Side-chain replacements in a minibinder against a bacterial thermonuclease family protein

The site on this thermonuclease family protein posed a mixed chemical problem: valine, leucine and phenylalanine side chains lay beside lysines and a glutamate, so a binder had to cover nonpolar surface while accommodating both charges. All structures and outcomes here were computed, and remain plausible but untested predictions.

Target sequence: MLKKTLFFAMLVAQIQAGTLDGVVVAITDGDTLKMLTNDKREIKIRLAKIDAPEKTQAFGQASKKALSDICFSKPLHVEIETIDRYGRTVGTVTCKGVNANLKQIENGMAWVYVKYSKDKKFIEEEQKAKEKKVGLWSEPTATPPWEYRRVKPSRTTS

Starting binder, the first working design: MLLIKKYKEYNDDPRYDIYESPKGYTLVLNKEDGYVAIFAPDGSVKVYPYNGDLDEILKLFKQ

In silico complex, binder last:
């Protein structure tokens, strides 16, 4: 009984209670950054609930710059949502008091990711960004990155 | 500033190095990602783009 209880507590802590604190040292793209923890370990962080344009996609560099403006060189706090099979950390990132996941949506620099779109605040802010035509929404036909990433057959001109 | 390279206890990733000074500063240099992070003894941190010239960055840091 005690061994099972301790084992459960350890598993729960790894899955549900994980947080990280440190400083942002690099921005990879509009939904991915690298932090340096307080004990000087580098960790790649994927922003949960959003999907930014790919680097090669329209607004890819603008989205990256927007995340950099929010987070680069600033203290951050990460609430870990999950760690994938390859060890990538997915979470909610707060940079110097600013929720970066939500701010990217507010700025029109990322989509709410449809698989995780139960968060009413994210949906509302995305809709506001669309109505204001900011960032991505300044273009009439923005292609989401999950559609952009799909391999399309070579176009036949016949 | 005098800097002494420190071995990393967790992961010996060759892409970044940790240096310490006798006065309690810690410097993290990553040439691949292009950053220098300098931790002061008071717990504050400054991050600079690394341009290949660490001495210039240290000069900017000290003012």
């Amino acid at each position: 009984m005690l061994k099972k209880t301790l084992f459960f507590a350890m598993l729960v802590a790894q899955i549900q209670a994980g947080t990280l604190d440190g400083v942002v040292v690099a921005i990879t793209d509009g939904d991915t950054l690298k932090m340096l923890t307080n004990d000087k370990r580098e960790i790649k962080i994927r922003l949960a609930k959003i999907d930014a344009p790919e680097k090669t996609q329209a607004f890819g560099q603008a989205s990256k710059k927007a995340l950099s403006d929010i987070c680069f060189s600033k203290p951050l706090h990460v609430e870990i949502e999950t760690i994938d099979r390859y060890g990538r950390t997915v979470g909610t990132v707060t940079c110097k008091g600013v929720n970066a996941n939500l701010k990217q949506i507010e700025n029109g620099m990322a989509w709410v990711y449809v698989k995780y779109s139960k968060d009413k605040k994210f949906i509302e802010e995305e809709q506001k960004a669309k109505e204001k035509k900011v960032g991505l929404w300044s273009e009439p036909t923005a292609t989401p990155p999950w559609e952009y990433r799909r391999v399309k057959p070579s176009r036949t001109t016949s | 500033m005098l800097l002494i390279k420190k071995y990393k206890e967790y992961n010996d990733d060759p892409r970044y190095d940790i240096y310490e000074s006798p006065k309690g500063y810690t410097l993290v240099l990553n040439k691949e990602d292009g950053y220098v992070a300098i931790f002061a003894p008071d717990g504050s941190v400054k991050v600079y783009p690394y341009n290949g010239d660490l001495d210039e960055i240290l000069k900017l840091f000290k003012q």

Residues belong to the 63-residue binder unless marked as the target's.

1. Tyr35→Gln was predicted to weaken binding greatly. On the third strand, tyrosine had rested against target Val25 and Glu42 and hydrogen-bonded to the latter. The variant could not be placed reliably, perhaps because glutamine, although able to form hydrogen bonds, lacks a broad nonpolar face.

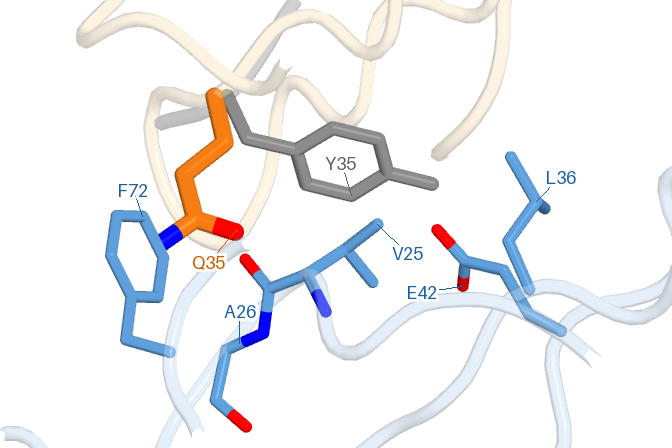
Tyr35→Gln overlaid on the earlier pose near target Val25 and Glu42, with the old side chain gray, the new orange and target residues blue. Here and below, any dashes link polar atoms that lie close in one sampled model; the description keeps to bonds found in a majority of the models.

2. Glu9→Lys with Asn30→Ser was inferior by the score, and its placement was uncertain. Loop residue Glu9 had no consistent contact, whereas Asn30, on the second strand, had hydrogen-bonded to target Glu42. Serine may have been too short to reach, though neither replacement was tested alone.

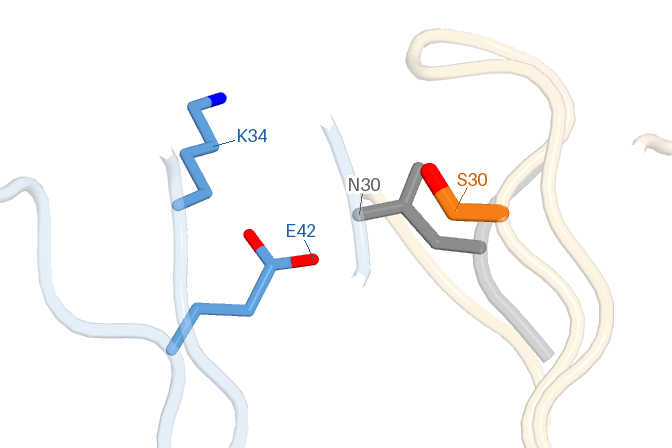
Asn30→Ser with target Lys34 and Glu42.

3. Tyr16→Asp with Asp33→Asn was predicted to bind worse. Tyr16, on the first strand, had lain against target Glu42, and loop residue Asp33 had formed a salt bridge with target Lys34. No dependable pose emerged, but either adding an acid near the glutamate or removing the lysine's charged partner could have been costly.

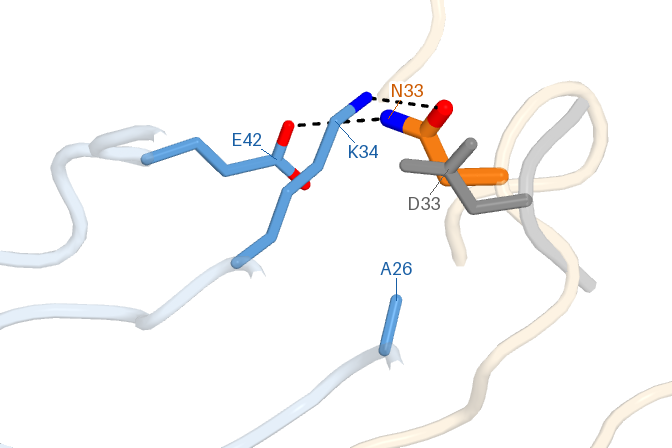
Asp33→Asn with target Ala26, Lys34 and Glu42.

4. Val28→His with Phe39→Tyr was predicted to diminish binding. Both original strand residues had contacted target Leu36 and Lys40. More polar groups may have suited the leucine and the lysine's hydrocarbon stem poorly, although the variant's position was unresolved.

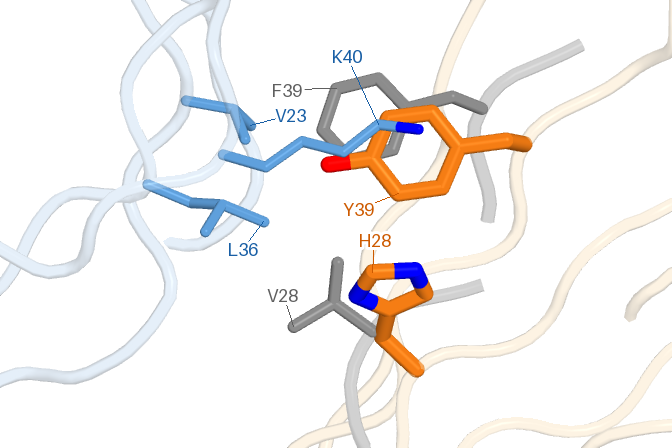
Val28→His and Phe39→Tyr with target Val23, Leu36 and Lys40.

5. Ile18→Val with Asn30→Ile was far inferior by the score and gave no trustworthy pose. Ile18, on the first strand, had only grazed target Lys40. Isoleucine at position 30 could not keep the hydrogen bond to target Glu42, a plausible but unisolated cause.

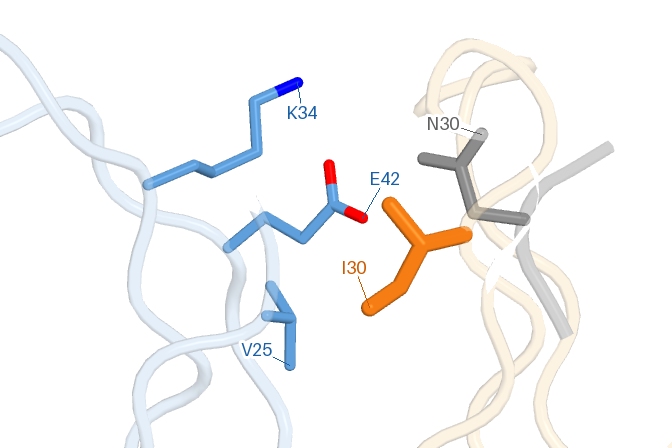
Asn30→Ile overlaid on the earlier pose, near target Lys34 and Glu42.

6. Val47→Ser was predicted to bind much worse. From the fourth strand, valine had nestled against target Val23, Val25, Phe72 and Ser73. A small polar side chain probably covered this largely hydrophobic patch poorly, and the binder's placement became doubtful.

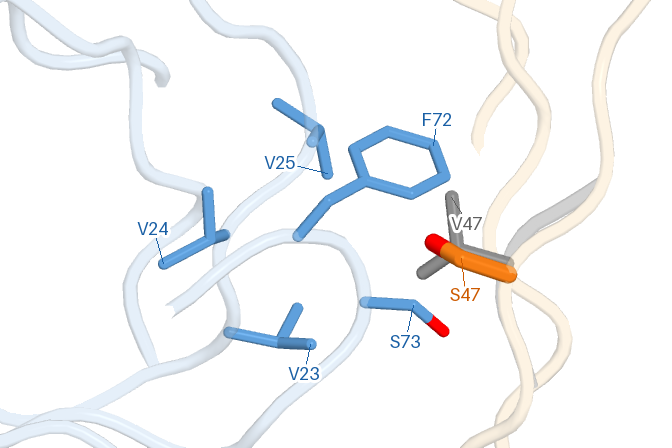
Val47→Ser overlaid on the earlier pose, near target Val23, Val25, Phe72 and Ser73.

7. Pro49→Arg was predicted to strengthen binding greatly. Proline, also on the fourth strand, had made no lasting contact. Arginine lay against target Phe72 and hydrogen-bonded to Ser68 in a target helix, apparently extending the interface with its long stem and polar tip. This became the working design.

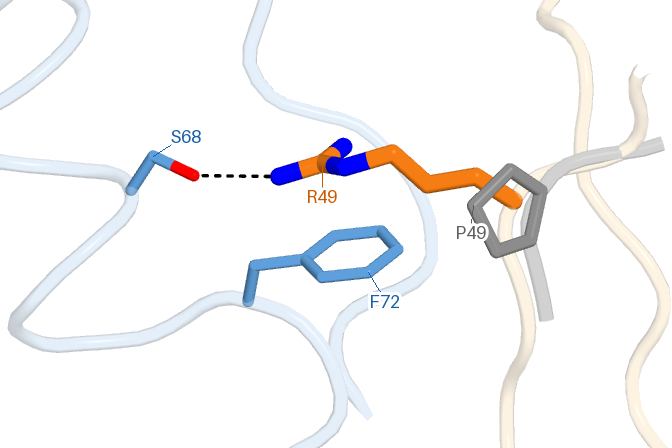
Pro49→Arg with target Ser68 and Phe72.

8. Asp33→Leu with Phe39→Thr was predicted to diminish binding sharply. The binder adopted a different pose, in which Leu33 touched target Glu42 and Thr39 hydrogen-bonded to target Ser73. These contacts apparently did not make up for losing the salt bridge to target Lys34 and the phenylalanine's cover of target Leu36 and Lys40.

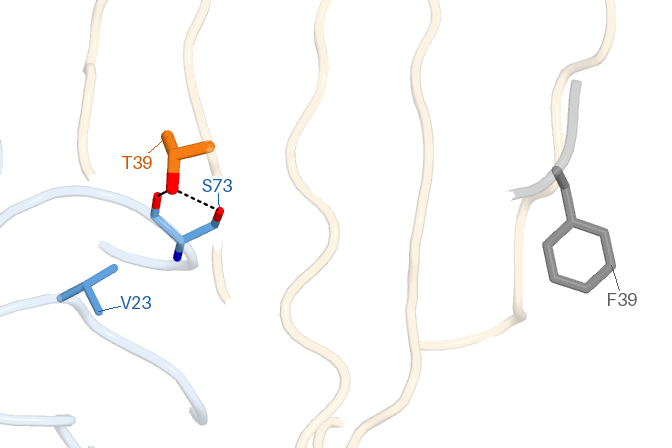
Phe39→Thr with target Val23 and Ser73, the old binder overlaid on the new pose.

9. Tyr16→Arg with Tyr35→Phe was superior by the score. Arg16 kept the tyrosine's contact with target Glu42 and its hydrogen bond to the backbone of target Lys40, and added a salt bridge to Glu42. Phe35 still rested on target Val25 and Glu42 but gave up its hydrogen bond, while Val28 lost touch with target Lys40. Charge pairing may have helped, and the hydroxyl at position 35 seemed dispensable in this setting, but their effects were not separated. Both replacements entered the working design.

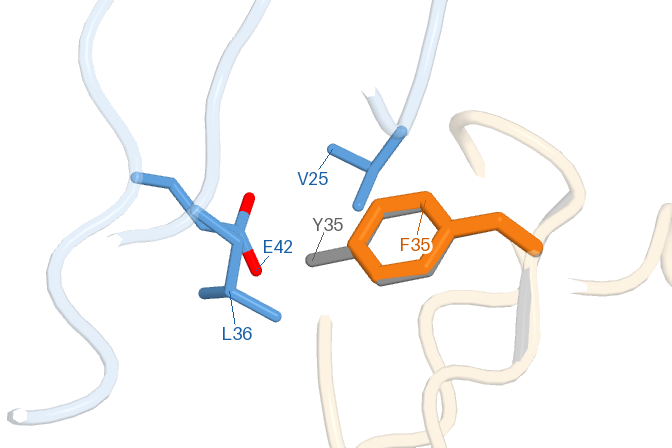
Tyr35→Phe with target Val25, Leu36 and Glu42.

10. Arg15→Trp with Asp33→Tyr was predicted to weaken binding considerably. Loop residue Arg15 had sat near the like charge of target Lys34, and tryptophan found no stable partner. Tyr33 contacted target Ala26 and Lys34 without a salt bridge, and Val28 regained target Lys40. Losing the ion pair may have outweighed relief of the repulsions, including that between Asp33 and target Glu42.

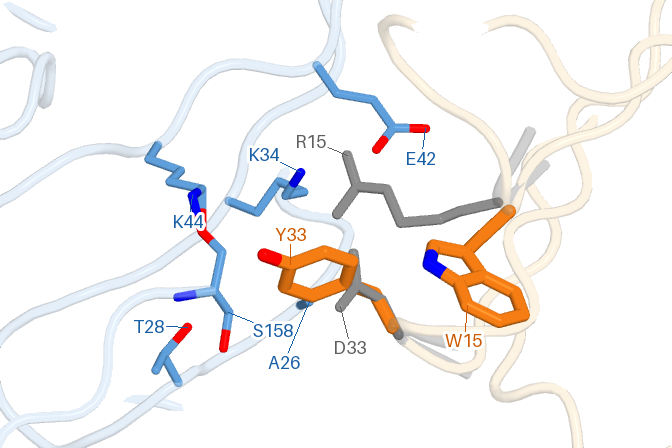
Arg15→Trp and Asp33→Tyr with target Ala26, Lys34 and Glu42.

11. Arg16→Trp was predicted to bind worse. Tryptophan touched target Leu36, Lys40 and Arg41 and hydrogen-bonded to target Glu42, whose salt bridge passed to Arg15. However, the backbone hydrogen bond to target Lys40 disappeared, Thr26 left that lysine, and Val28 left target Leu36. The bulky ring seemed to gain contacts at its neighbors' expense.

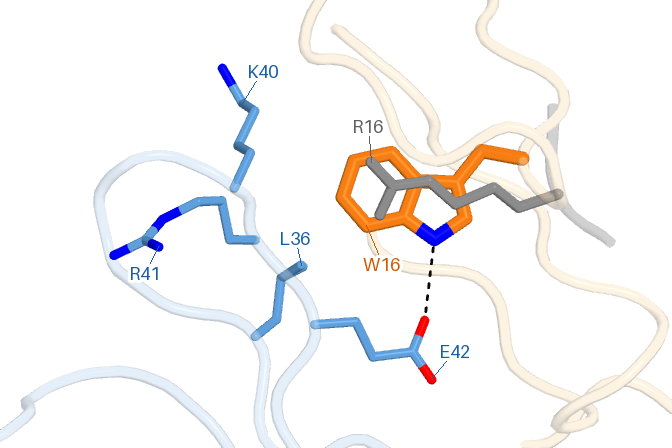
Arg16→Trp with target Leu36, Lys40, Arg41 and Glu42.

12. Phe39→Leu was far inferior by the score. Leucine preserved the hydrophobic character of this third-strand position but may have been too small to span target Leu36 and Lys40 as the ring had. The complex was too uncertain to show new contacts.

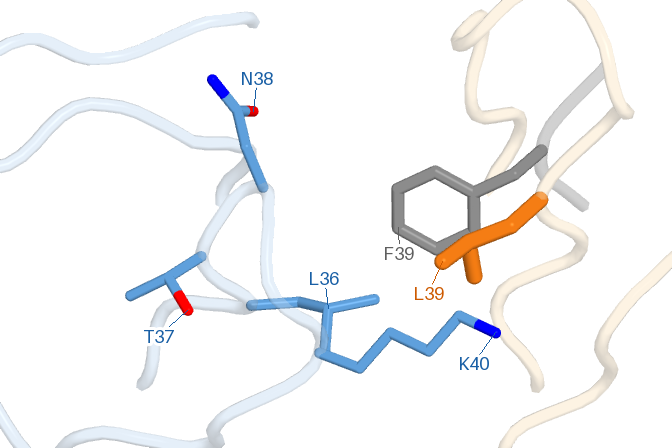
Phe39→Leu with target Leu36, Asn38 and Lys40.

13. Val36→Ala with Val45→Ile was predicted to weaken binding. Position 36, on the third strand, had no regular target contact before or after, and fourth-strand Ile45 touched target Val23 as valine had. Phe39 gained target Asn38, while Val28 lost target Leu36. These small shifts did not clearly explain the result.

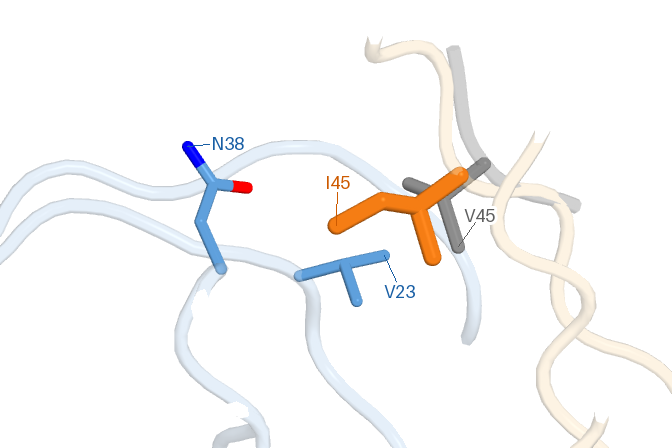
Val45→Ile with target Val23 and Asn38.

14. Phe39→Leu with Val45→Ile left predicted binding essentially unchanged. Leu39 contacted target Asn38 instead of Leu36 and Lys40, Ile45 reached both target Val23 and Asn38, and Val28 again lost target Leu36. Since Phe39→Leu alone had fared far worse, the larger residue at position 45 apparently compensated for the smaller one at 39. The working design was retained.

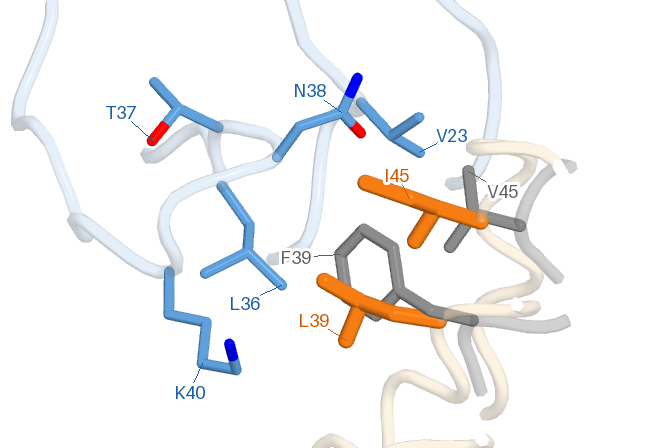
Phe39→Leu and Val45→Ile with target Val23, Leu36, Asn38 and Lys40.

15. Arg49→Met was predicted to bind much worse. Methionine stayed against target Phe72 but lost the hydrogen bond to target Ser68, suggesting that arginine's polar tip mattered. The change also reached further: Arg16 lost its salt bridge to target Glu42, and Val28 regained target Lys40.

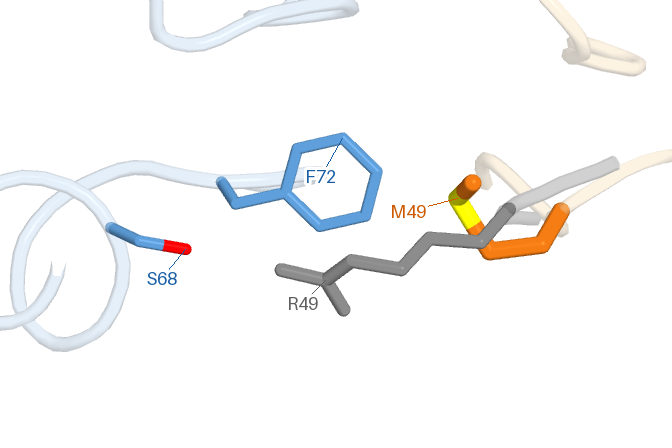
Arg49→Met with target Ser68 and Phe72.

16. Val47→Trp was predicted to diminish binding severely, and left the binder without a well-defined position. The large ring probably could not fit where valine had sat among target Val23, Val25, Phe72 and Ser73. Together with the serine result, this suggested a need for both compact size and nonpolar character.

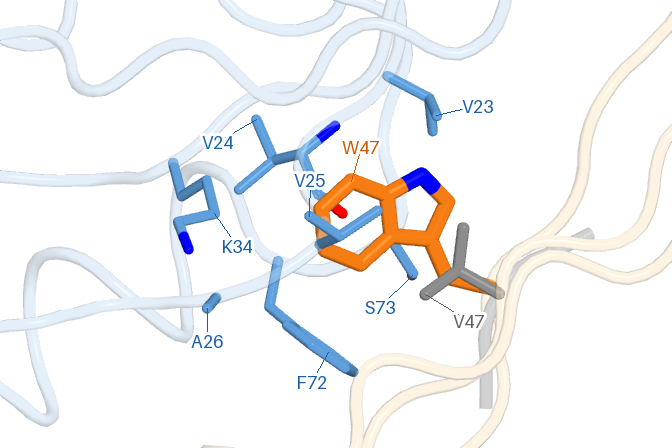
Val47→Trp overlaid on the earlier pose, near target Val23, Val25, Phe72 and Ser73.

17. Asn30→Arg was far inferior by the score. Asparagine had hydrogen-bonded to target Glu42, and arginine could in principle have paired with that acid, but no credible pose resulted. Its length, or a further positive charge near target Lys34, may have been unsuitable.

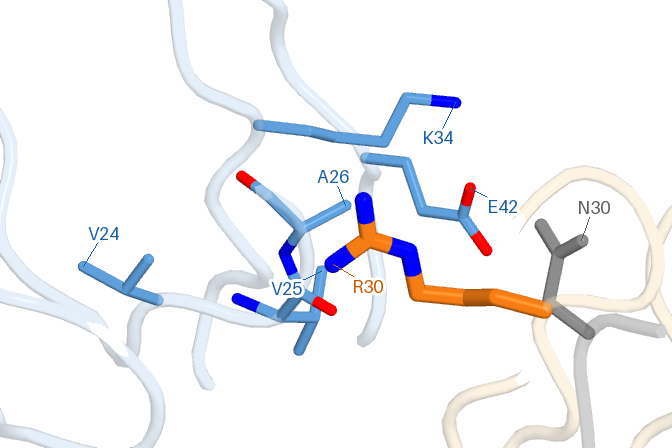
Asn30→Arg overlaid on the earlier pose, near target Lys34 and Glu42.

The best design overall was design 9, carrying Tyr16→Arg, Tyr35→Phe and Pro49→Arg. It was predicted to bind far better than the starting binder, and its interface was modelled with confidence.

Final sequence: MLLIKKYKEYNDDPRRDIYESPKGYTLVLNKEDGFVAIFAPDGSVKVYRYNGDLDEILKLFKQ

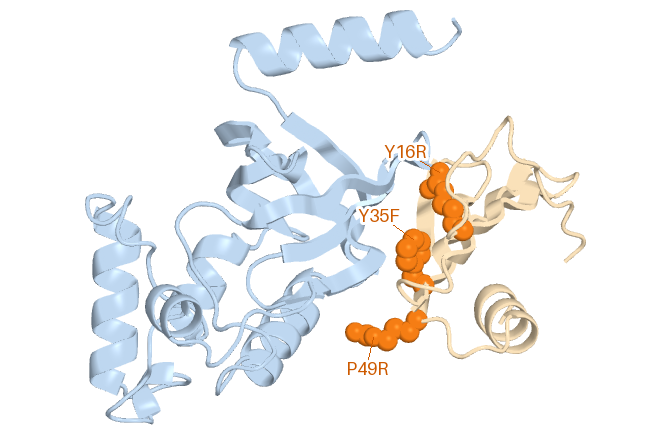
The final complex, with the target pale blue, the binder pale orange and side chains that differ from the start as orange spheres.

For this target, the predictions favored a nonpolar strand face bordered by well-matched polar groups. That face called for a compact hydrophobic residue at position 47 against target Val23, Val25 and Phe72, an aromatic ring at 35 over target Val25, and phenylalanine at 39 over target Leu36 and Lys40. Val28 and Val45 supported it, and leucine at 39 was tolerated only alongside isoleucine at 45.

At the border, the predictions favored arginine at 49, reaching target Ser68 and Phe72, and arginine at 16 and asparagine at 30, both engaging target Glu42. An acid at 33 facing target Lys34 also appeared useful, although it was never replaced alone. The changes to avoid were tryptophan at 16 or 47, polar residues in place of the nonpolar face, and replacements that gave up the polar contacts at 30, 33 or 49.